Q: The target is a transcriptional regulator from an unclassified Efquatrovirus, possibly one domain of it.

Target sequence: MHYKWTEKGTDSNKDYHFIMWHEEEYDDVVVRCTYGNGSIGSYSTQKIFSKGEERYIYDELDKMKERLYEWSHK

Starting minibinder: GSKKSSREVEIMLIFIDDGNESVLPIPLEADKLTKHQKRLTKEFVREHLEEAKKNNIKVIAVIKDGEKVTIKLFEPDEIEKARKYIDEVIESL

A model of the two together, with the target as the first chain:
């Protein structure tokens, strides 16, 4: 089961597009995030959370957004 | 609370097409990846490399391992070489 959601970016025309799912056999949670406006350039990353790391997931999502934002403004 | 220390290796793929670029920065914690996590990461990279091959897009791979930075350029007809190189990097973690 995949969860998809969008968060508005600081830039008015760019959004963070998230997809997150659980790899049940391995008890991993995978998150992928893409930051962009759909026209030119996109910035994508992935983070995998092992069993027991779920409690940090919200803090790590913020870090993912910050990293993509920084790359998009270099 | 200090966090458990691990060596962070960043695989960054830069996809350059005339007037367009995309960047795939993937931070990885060396010595903490399971076999399945390595497989998932290879699949993520492969999906982007296959799209680059389909669209005739040049790829620059930048591997940051602490202060060591390795940069390799792959032309669109070299995408399989890029895949093998990144697979090897991921397996070495």
């Amino acid at each position: 089961m995949h969860y998809k959601w969008t968060e508005k970016g600081t830039d008015s025309n760019k959004d963070y597009h998230f997809i997150m799912w659980h790899e049940e056999e391995y008890d991993d949670v995978v998150v992928r995030c893409t930051y962009g406006n759909g026209s030119i350039g996109s910035y994508s990353t992935q983070k995998i959370f092992s069993k027991g790391e779920e409690r940090y997931i919200y803090d790590e999502l913020d870090k993912m957004k910050e990293r993509l934002y920084e790359w998009s403004h270099k | 609370g200090s966090k458990k220390s691990s060596r962070e290796v960043e695989i960054m793929l830069i996809f350059i097409d005339d007037g367009n670029e995309s960047v795939l920065p993937i931070p990885l914690e060396a010595d903490k990846l399971t076999k399945h996590q390595k497989r998932l990461t290879k699949e993520f990279v492969r999906e982007h490399l296959e799209e680059a091959k389909k669209n005739n897009i040049k790829v620059i791979a930048v591997i940051k391992d602490g202060e060591k930075v390795t940069i390799k350029l792959f032309e669109p007809d070299e995408i399989e070489k890029a895949r093998k190189y990144i697979d090897e990097v991921i397996e070495s973690l």

A: All structures and binding effects here are computed predictions, not measurements.

Q: In terms of binding, is the binder's F44->L an improvement or a regression over the starting design?

A: A large predicted regression. The binder's helical F44 rests against the target's R32, T45 and Q46. With leucine, no reliable complex emerges, perhaps because this surface needs a flat ring.

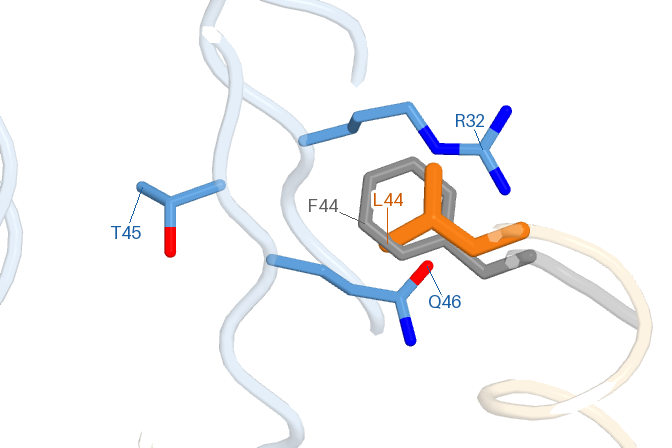
F44->L near target R32, T45 and Q46, with the old side chain gray, the new one orange and target residues blue. The close-ups each come from a single predicted structure, whose polar contacts are dashed; the text goes by what most predictions agree on, which may be fewer bonds.

Q: If L24->N/Q37->W were made, would binding suffer?

A: Yes, badly, the prediction says. The binder's strand residue L24 touches target S44, while its helical Q37 hydrogen-bonds to target D28 and S50. The variant's placement is uncertain, and neither substitution can be blamed alone.

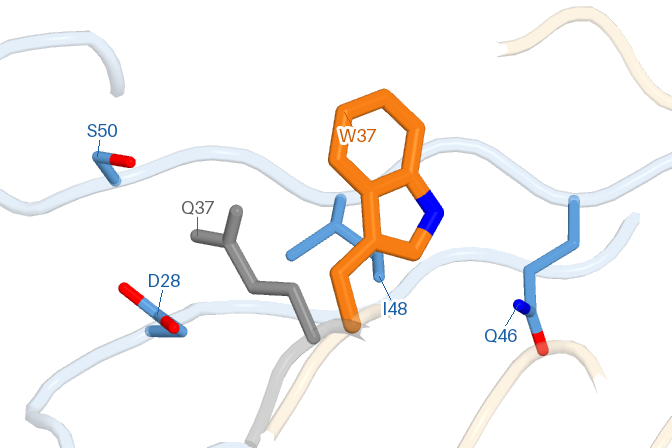
Q37->W near target D28, Q46, I48 and S50.

Q: Is H36->T/F44->L something I'd regret ordering?

A: Probably; predicted binding is far worse, with no dependable pose. The binder's helical H36 hydrogen-bonds to target E23 and leans on Y26. Since F44->L is so damaging alone, threonine's effect is unknown.

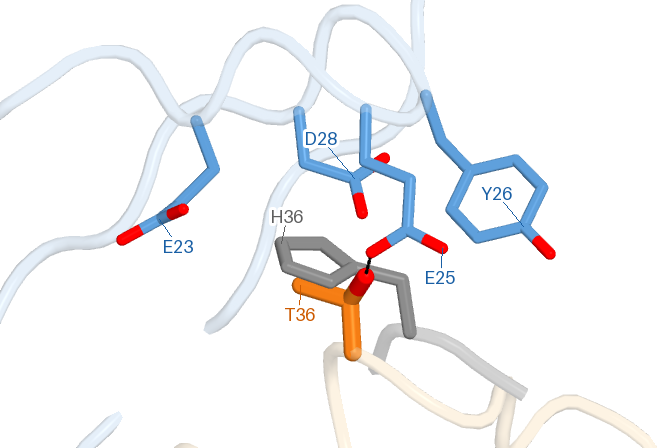
H36->T near target E23, E25, Y26 and D28.

Q: Characterise the effect of E21->V/I26->L.

A: Favourable: predicted binding improves, making this the current lead. Both sit on the binder's second strand. V21, like the glutamate, only grazes target G41 and S42. L26 settles against target Q46, which isoleucine merely brushed, though binder L24 loses contact with target S44. Either substitution could be responsible.

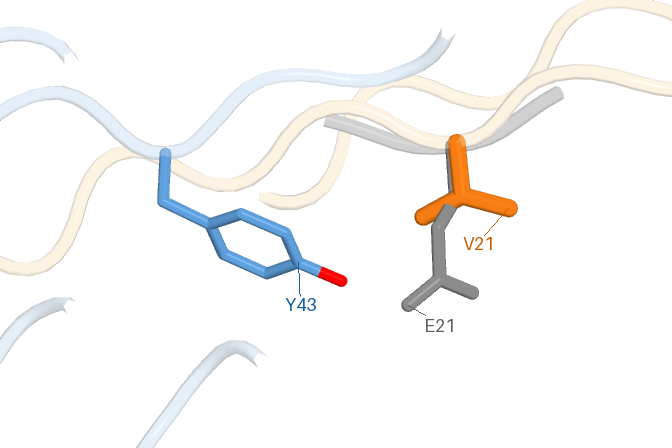
E21->V near target Y43.

Q: Is P25->L an improvement or a regression over the current lead?

A: A large predicted improvement, and it is carried forward. Proline lies against target L68 and W71 and hydrogen-bonds to T45 through its backbone, but has no amide hydrogen to donate. Leucine keeps the T45 bond, adds a backbone bond with target S44, and packs against R67 and W71. Better strand pairing plausibly explains the gain. Binder T41 also gains a hydrogen bond to target Q46, while L26 eases away from it.

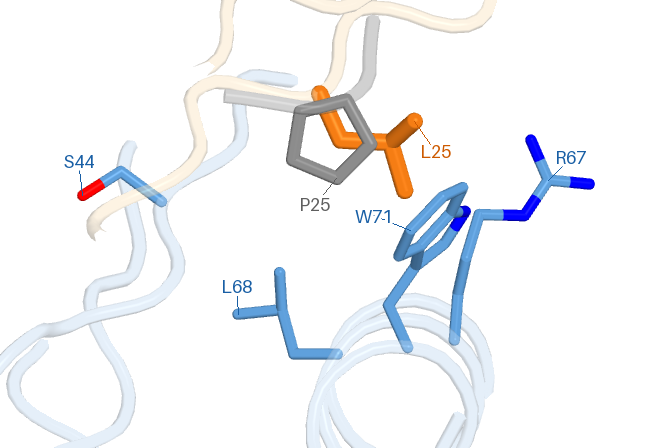
P25->L near target S44, R67, L68 and W71.

Q: Would binding suffer with L24->N/L25->W?

A: Yes, it is predicted to fall sharply. N24 hardly reaches target S44, where leucine sat snugly. W25 keeps the backbone bonds and packing, but binder P27 loses target R67, and T41 loses its bond to target Q46. The bulky ring may shift its neighbours, or asparagine may suit a strand poorly.

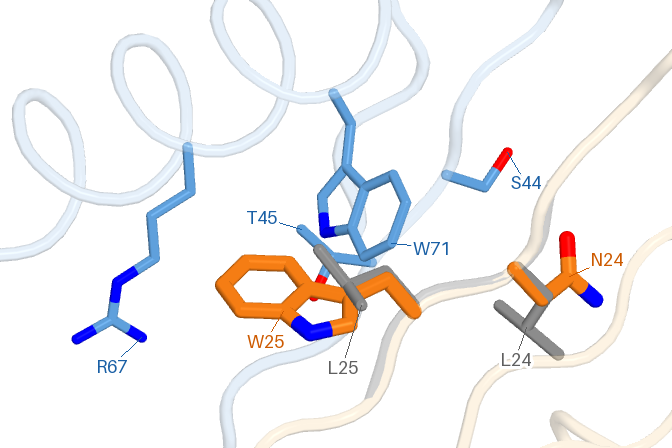
L24->N/L25->W near target S44, T45, R67 and W71.

Q: Would I regret ordering Q37->H?

A: Probably; expected binding is much worse, and no convincing pose is found. Glutamine's flexible amide bonds to target D28 and S50, a geometry that a rigid ring may not match.

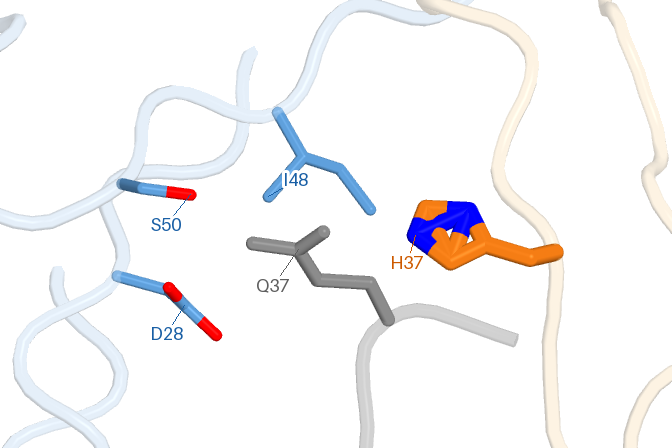
Q37->H laid onto the earlier design's pose, near target D28, I48 and S50.

Q: What is the effect of Q37->T?

A: Strongly unfavourable in the prediction, again without a settled pose. Threonine is polar, but probably too short to reach target D28 and S50.

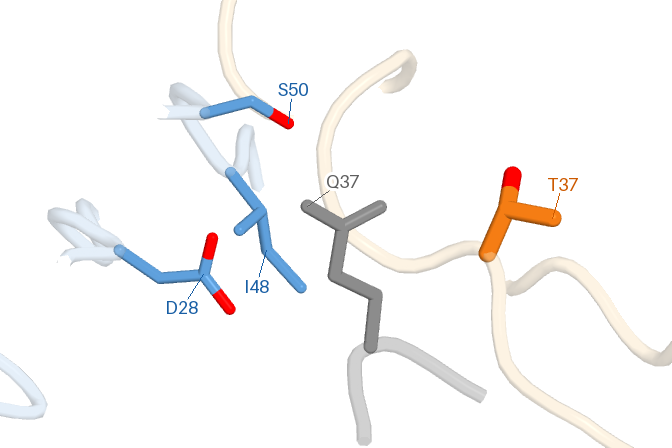
Q37->T laid onto the earlier design's pose, near target D28, I48 and S50.

Q: Is E8->L an improvement or a regression?

A: Neither; it is predicted to perform on par, and the current lead stays. E8, on the binder's first strand, forms a salt bridge with target R67, whereas leucine makes no lasting contact. That bridge appears dispensable, perhaps because binder E10 also pairs with R67.

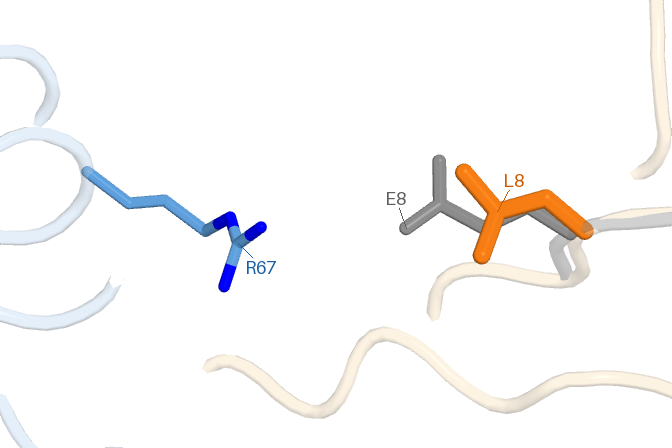
E8->L near target R67.

Q: If Q37->R were made, would binding suffer?

A: Yes, severely, by prediction. Arginine could in principle pair with target D28, yet no trustworthy pose results. It may be too long for the space glutamine fills beside target I48 and S50.

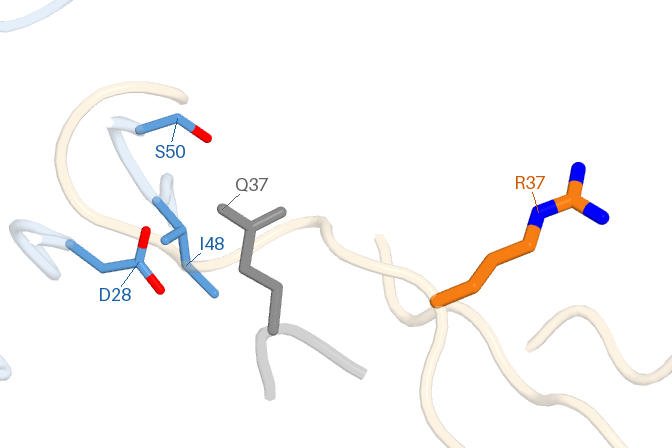
Q37->R laid onto the earlier design's pose, near target D28, I48 and S50.

Q: Is M12->I something I'd regret ordering?

A: No, it improves predicted binding and joins the current lead. Both side chains press on target W71 from the binder's first strand, so the contacts don't explain the gain. Isoleucine's rigidity and preference for strands may help.

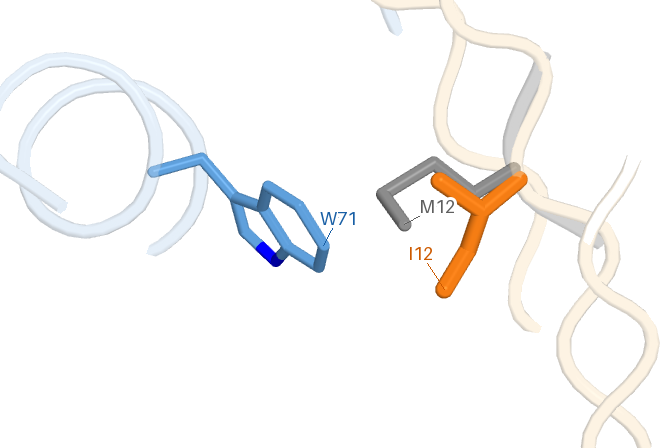
M12->I near target W71.

Q: Characterise the effect of L40->N.

A: Unfavourable: modelled binding suffers. The binder's helical L40 packs against target E23 and I48. Asparagine keeps I48 and hydrogen-bonds to target Q46, but leaves E23, and binder H36 switches its bond from target E23 to D28. The new polar contacts seem a poor trade for nonpolar packing.

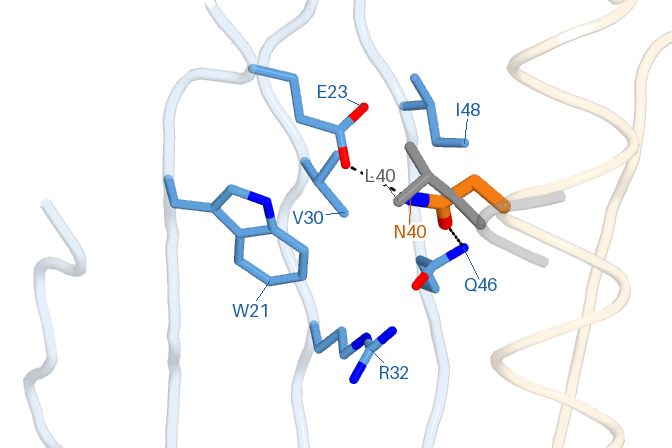
L40->N near target W21, E23, V30, R32, Q46 and I48.

Q: Is L25->S/L40->H an improvement or a regression?

A: A predicted regression. S25 retains the backbone bonds and adds hydrogen bonds to target R67 and W71, but no longer packs on R67. H40 bonds to target E23 and R32 and touches V30, giving up I48, while binder H36 loses its bond to E23. Lost hydrophobic contact at either position could be the cause.

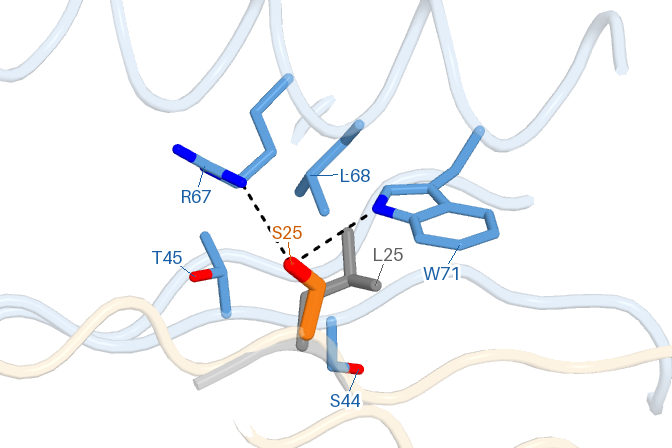
L25->S near target S44, T45, R67, L68 and W71.

Q: Would F44->H hurt binding?

A: No, it is expected to hold steady, and the current lead keeps phenylalanine. Histidine likewise lies against target R32 and Q46, and also hydrogen-bonds to them. Given the leucine result, a flat ring seems to matter more than hydrophobicity.

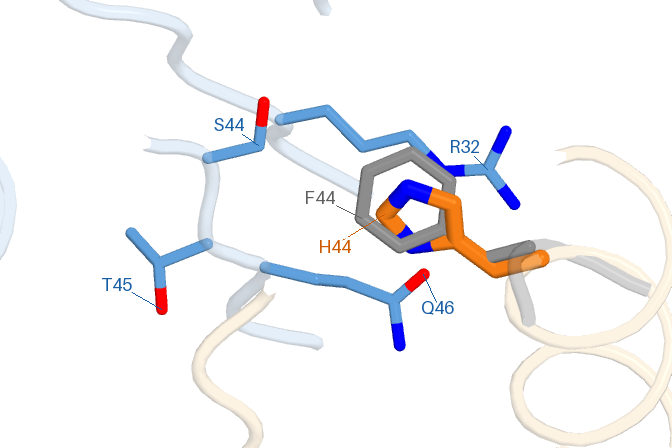
F44->H near target R32, S44, T45 and Q46.

Q: Would I regret ordering L26->G/E51->Q?

A: Probably; predicted binding gets far worse. Binder position 51, on the helix, has no persistent target contact either way. L26 only skims target Q46, but G26 bonds to the backbone of target S44, and the pairing slips: binder L24 replaces V23 opposite target S42. Glycine's flexibility may allow this shift, though its effect isn't isolated.

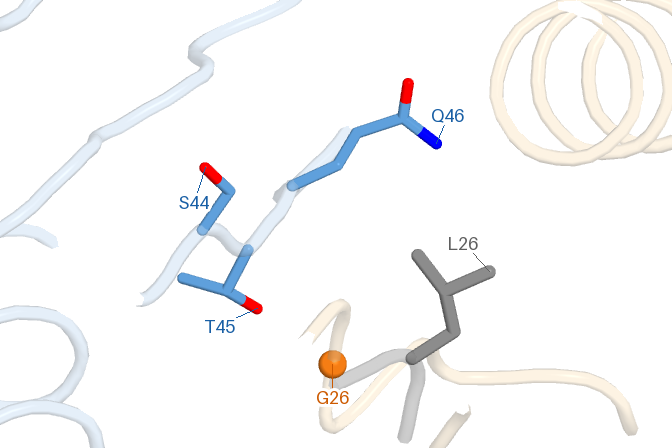
L26->G near target S44, T45 and Q46.

Q: What is the effect of V23->K?

A: Unfavourable: computed binding weakens. Lysine keeps valine's backbone bonds to target S42 and S44 and its packing on Y43 and W71, so local contacts don't explain it. Farther off, binder R39 and T41 lose their bonds to target Y26 and Q46, respectively. A charge may sit poorly beside the aromatic rings.

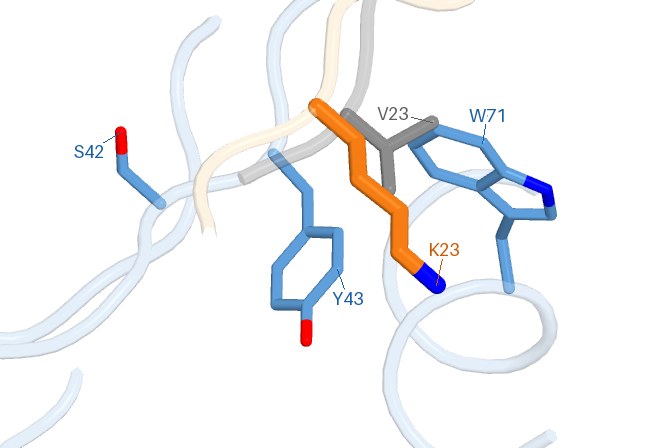
V23->K near target S42, Y43 and W71.

Q: Is H36->Y/Q37->Y an improvement or a regression?

A: A large predicted regression. Y36 preserves histidine's contacts with target E23 and Y26, whereas Y37 touches only target I48, without the bonds to D28 and S50. The other position 37 results make it the likelier cause, but Y36 is not cleared.

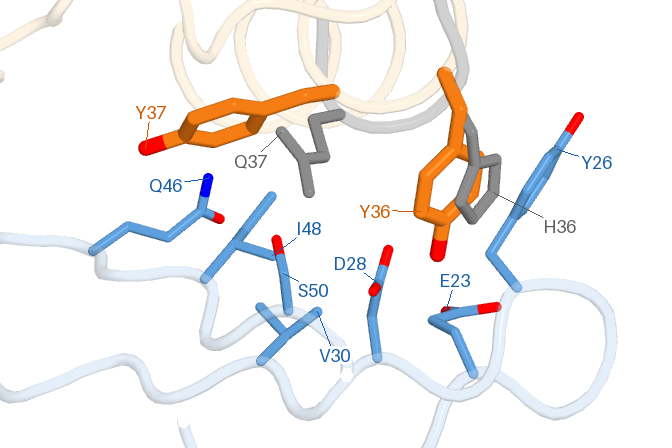
H36->Y/Q37->Y near target E23, Y26, D28, I48 and S50.

Q: If Q37->L/F44->Y were made, would binding suffer?

A: Yes, a steep drop is predicted. L37 packs against target D28 and I48, but its side chain cannot hydrogen-bond. Y44 keeps target R32 and loses Q46, and binder L40 comes off target I48. Losing glutamine's amide is a plausible cause, though tyrosine may contribute.

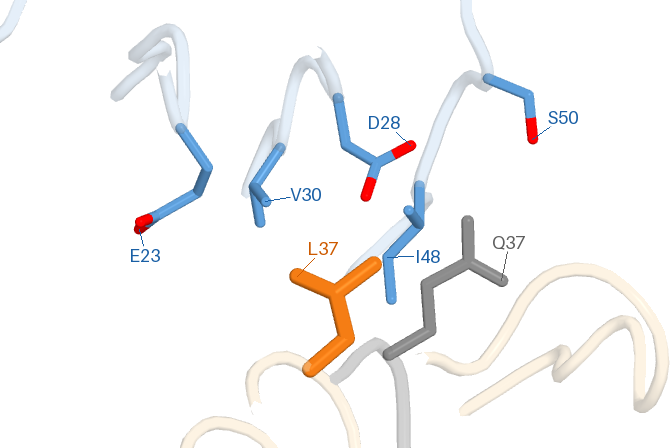
Q37->L near target E23, D28, V30, I48 and S50.

Q: Which design is best overall?

A: The one carrying M12->I/E21->V/P25->L/I26->L. It is predicted to bind far better than the start, with a confidently modelled interface.

Final sequence: GSKKSSREVEIILIFIDDGNVSVLLLPLEADKLTKHQKRLTKEFVREHLEEAKKNNIKVIAVIKDGEKVTIKLFEPDEIEKARKYIDEVIESL

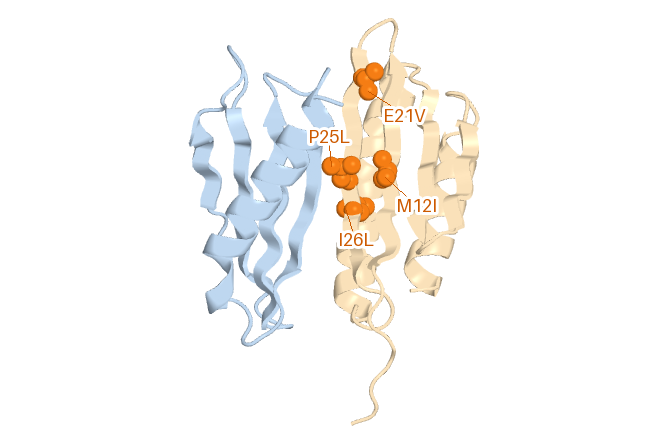
The final complex, with the target pale blue, the binder pale orange and side chains that differ from the start as orange spheres.

Q: What does this target want from a binder?

A: The predictions favour a strand that pairs with the target's backbone at S42 and S44 through binder positions 23 and 25. Leucine suits 25, offering an amide hydrogen and nonpolar bulk. Valine at 23 and isoleucine at 12 suit the patch around target W71. The binder's E8 salt bridge appears optional.

On the binder's helix, they favour glutamine at 37 for target D28 and S50, and every design replacing it fares far worse. They also favour leucine at 40 against target E23 and I48, and phenylalanine or histidine at 44 against target R32 and Q46.

They argue against lysine at 23, proline at 25, asparagine at 40 and leucine at 44. Asparagine at 24 and glycine at 26 are suspect, though seen only in combinations. Extra side-chain hydrogen bonds bring no predicted gain where they displace hydrophobic packing.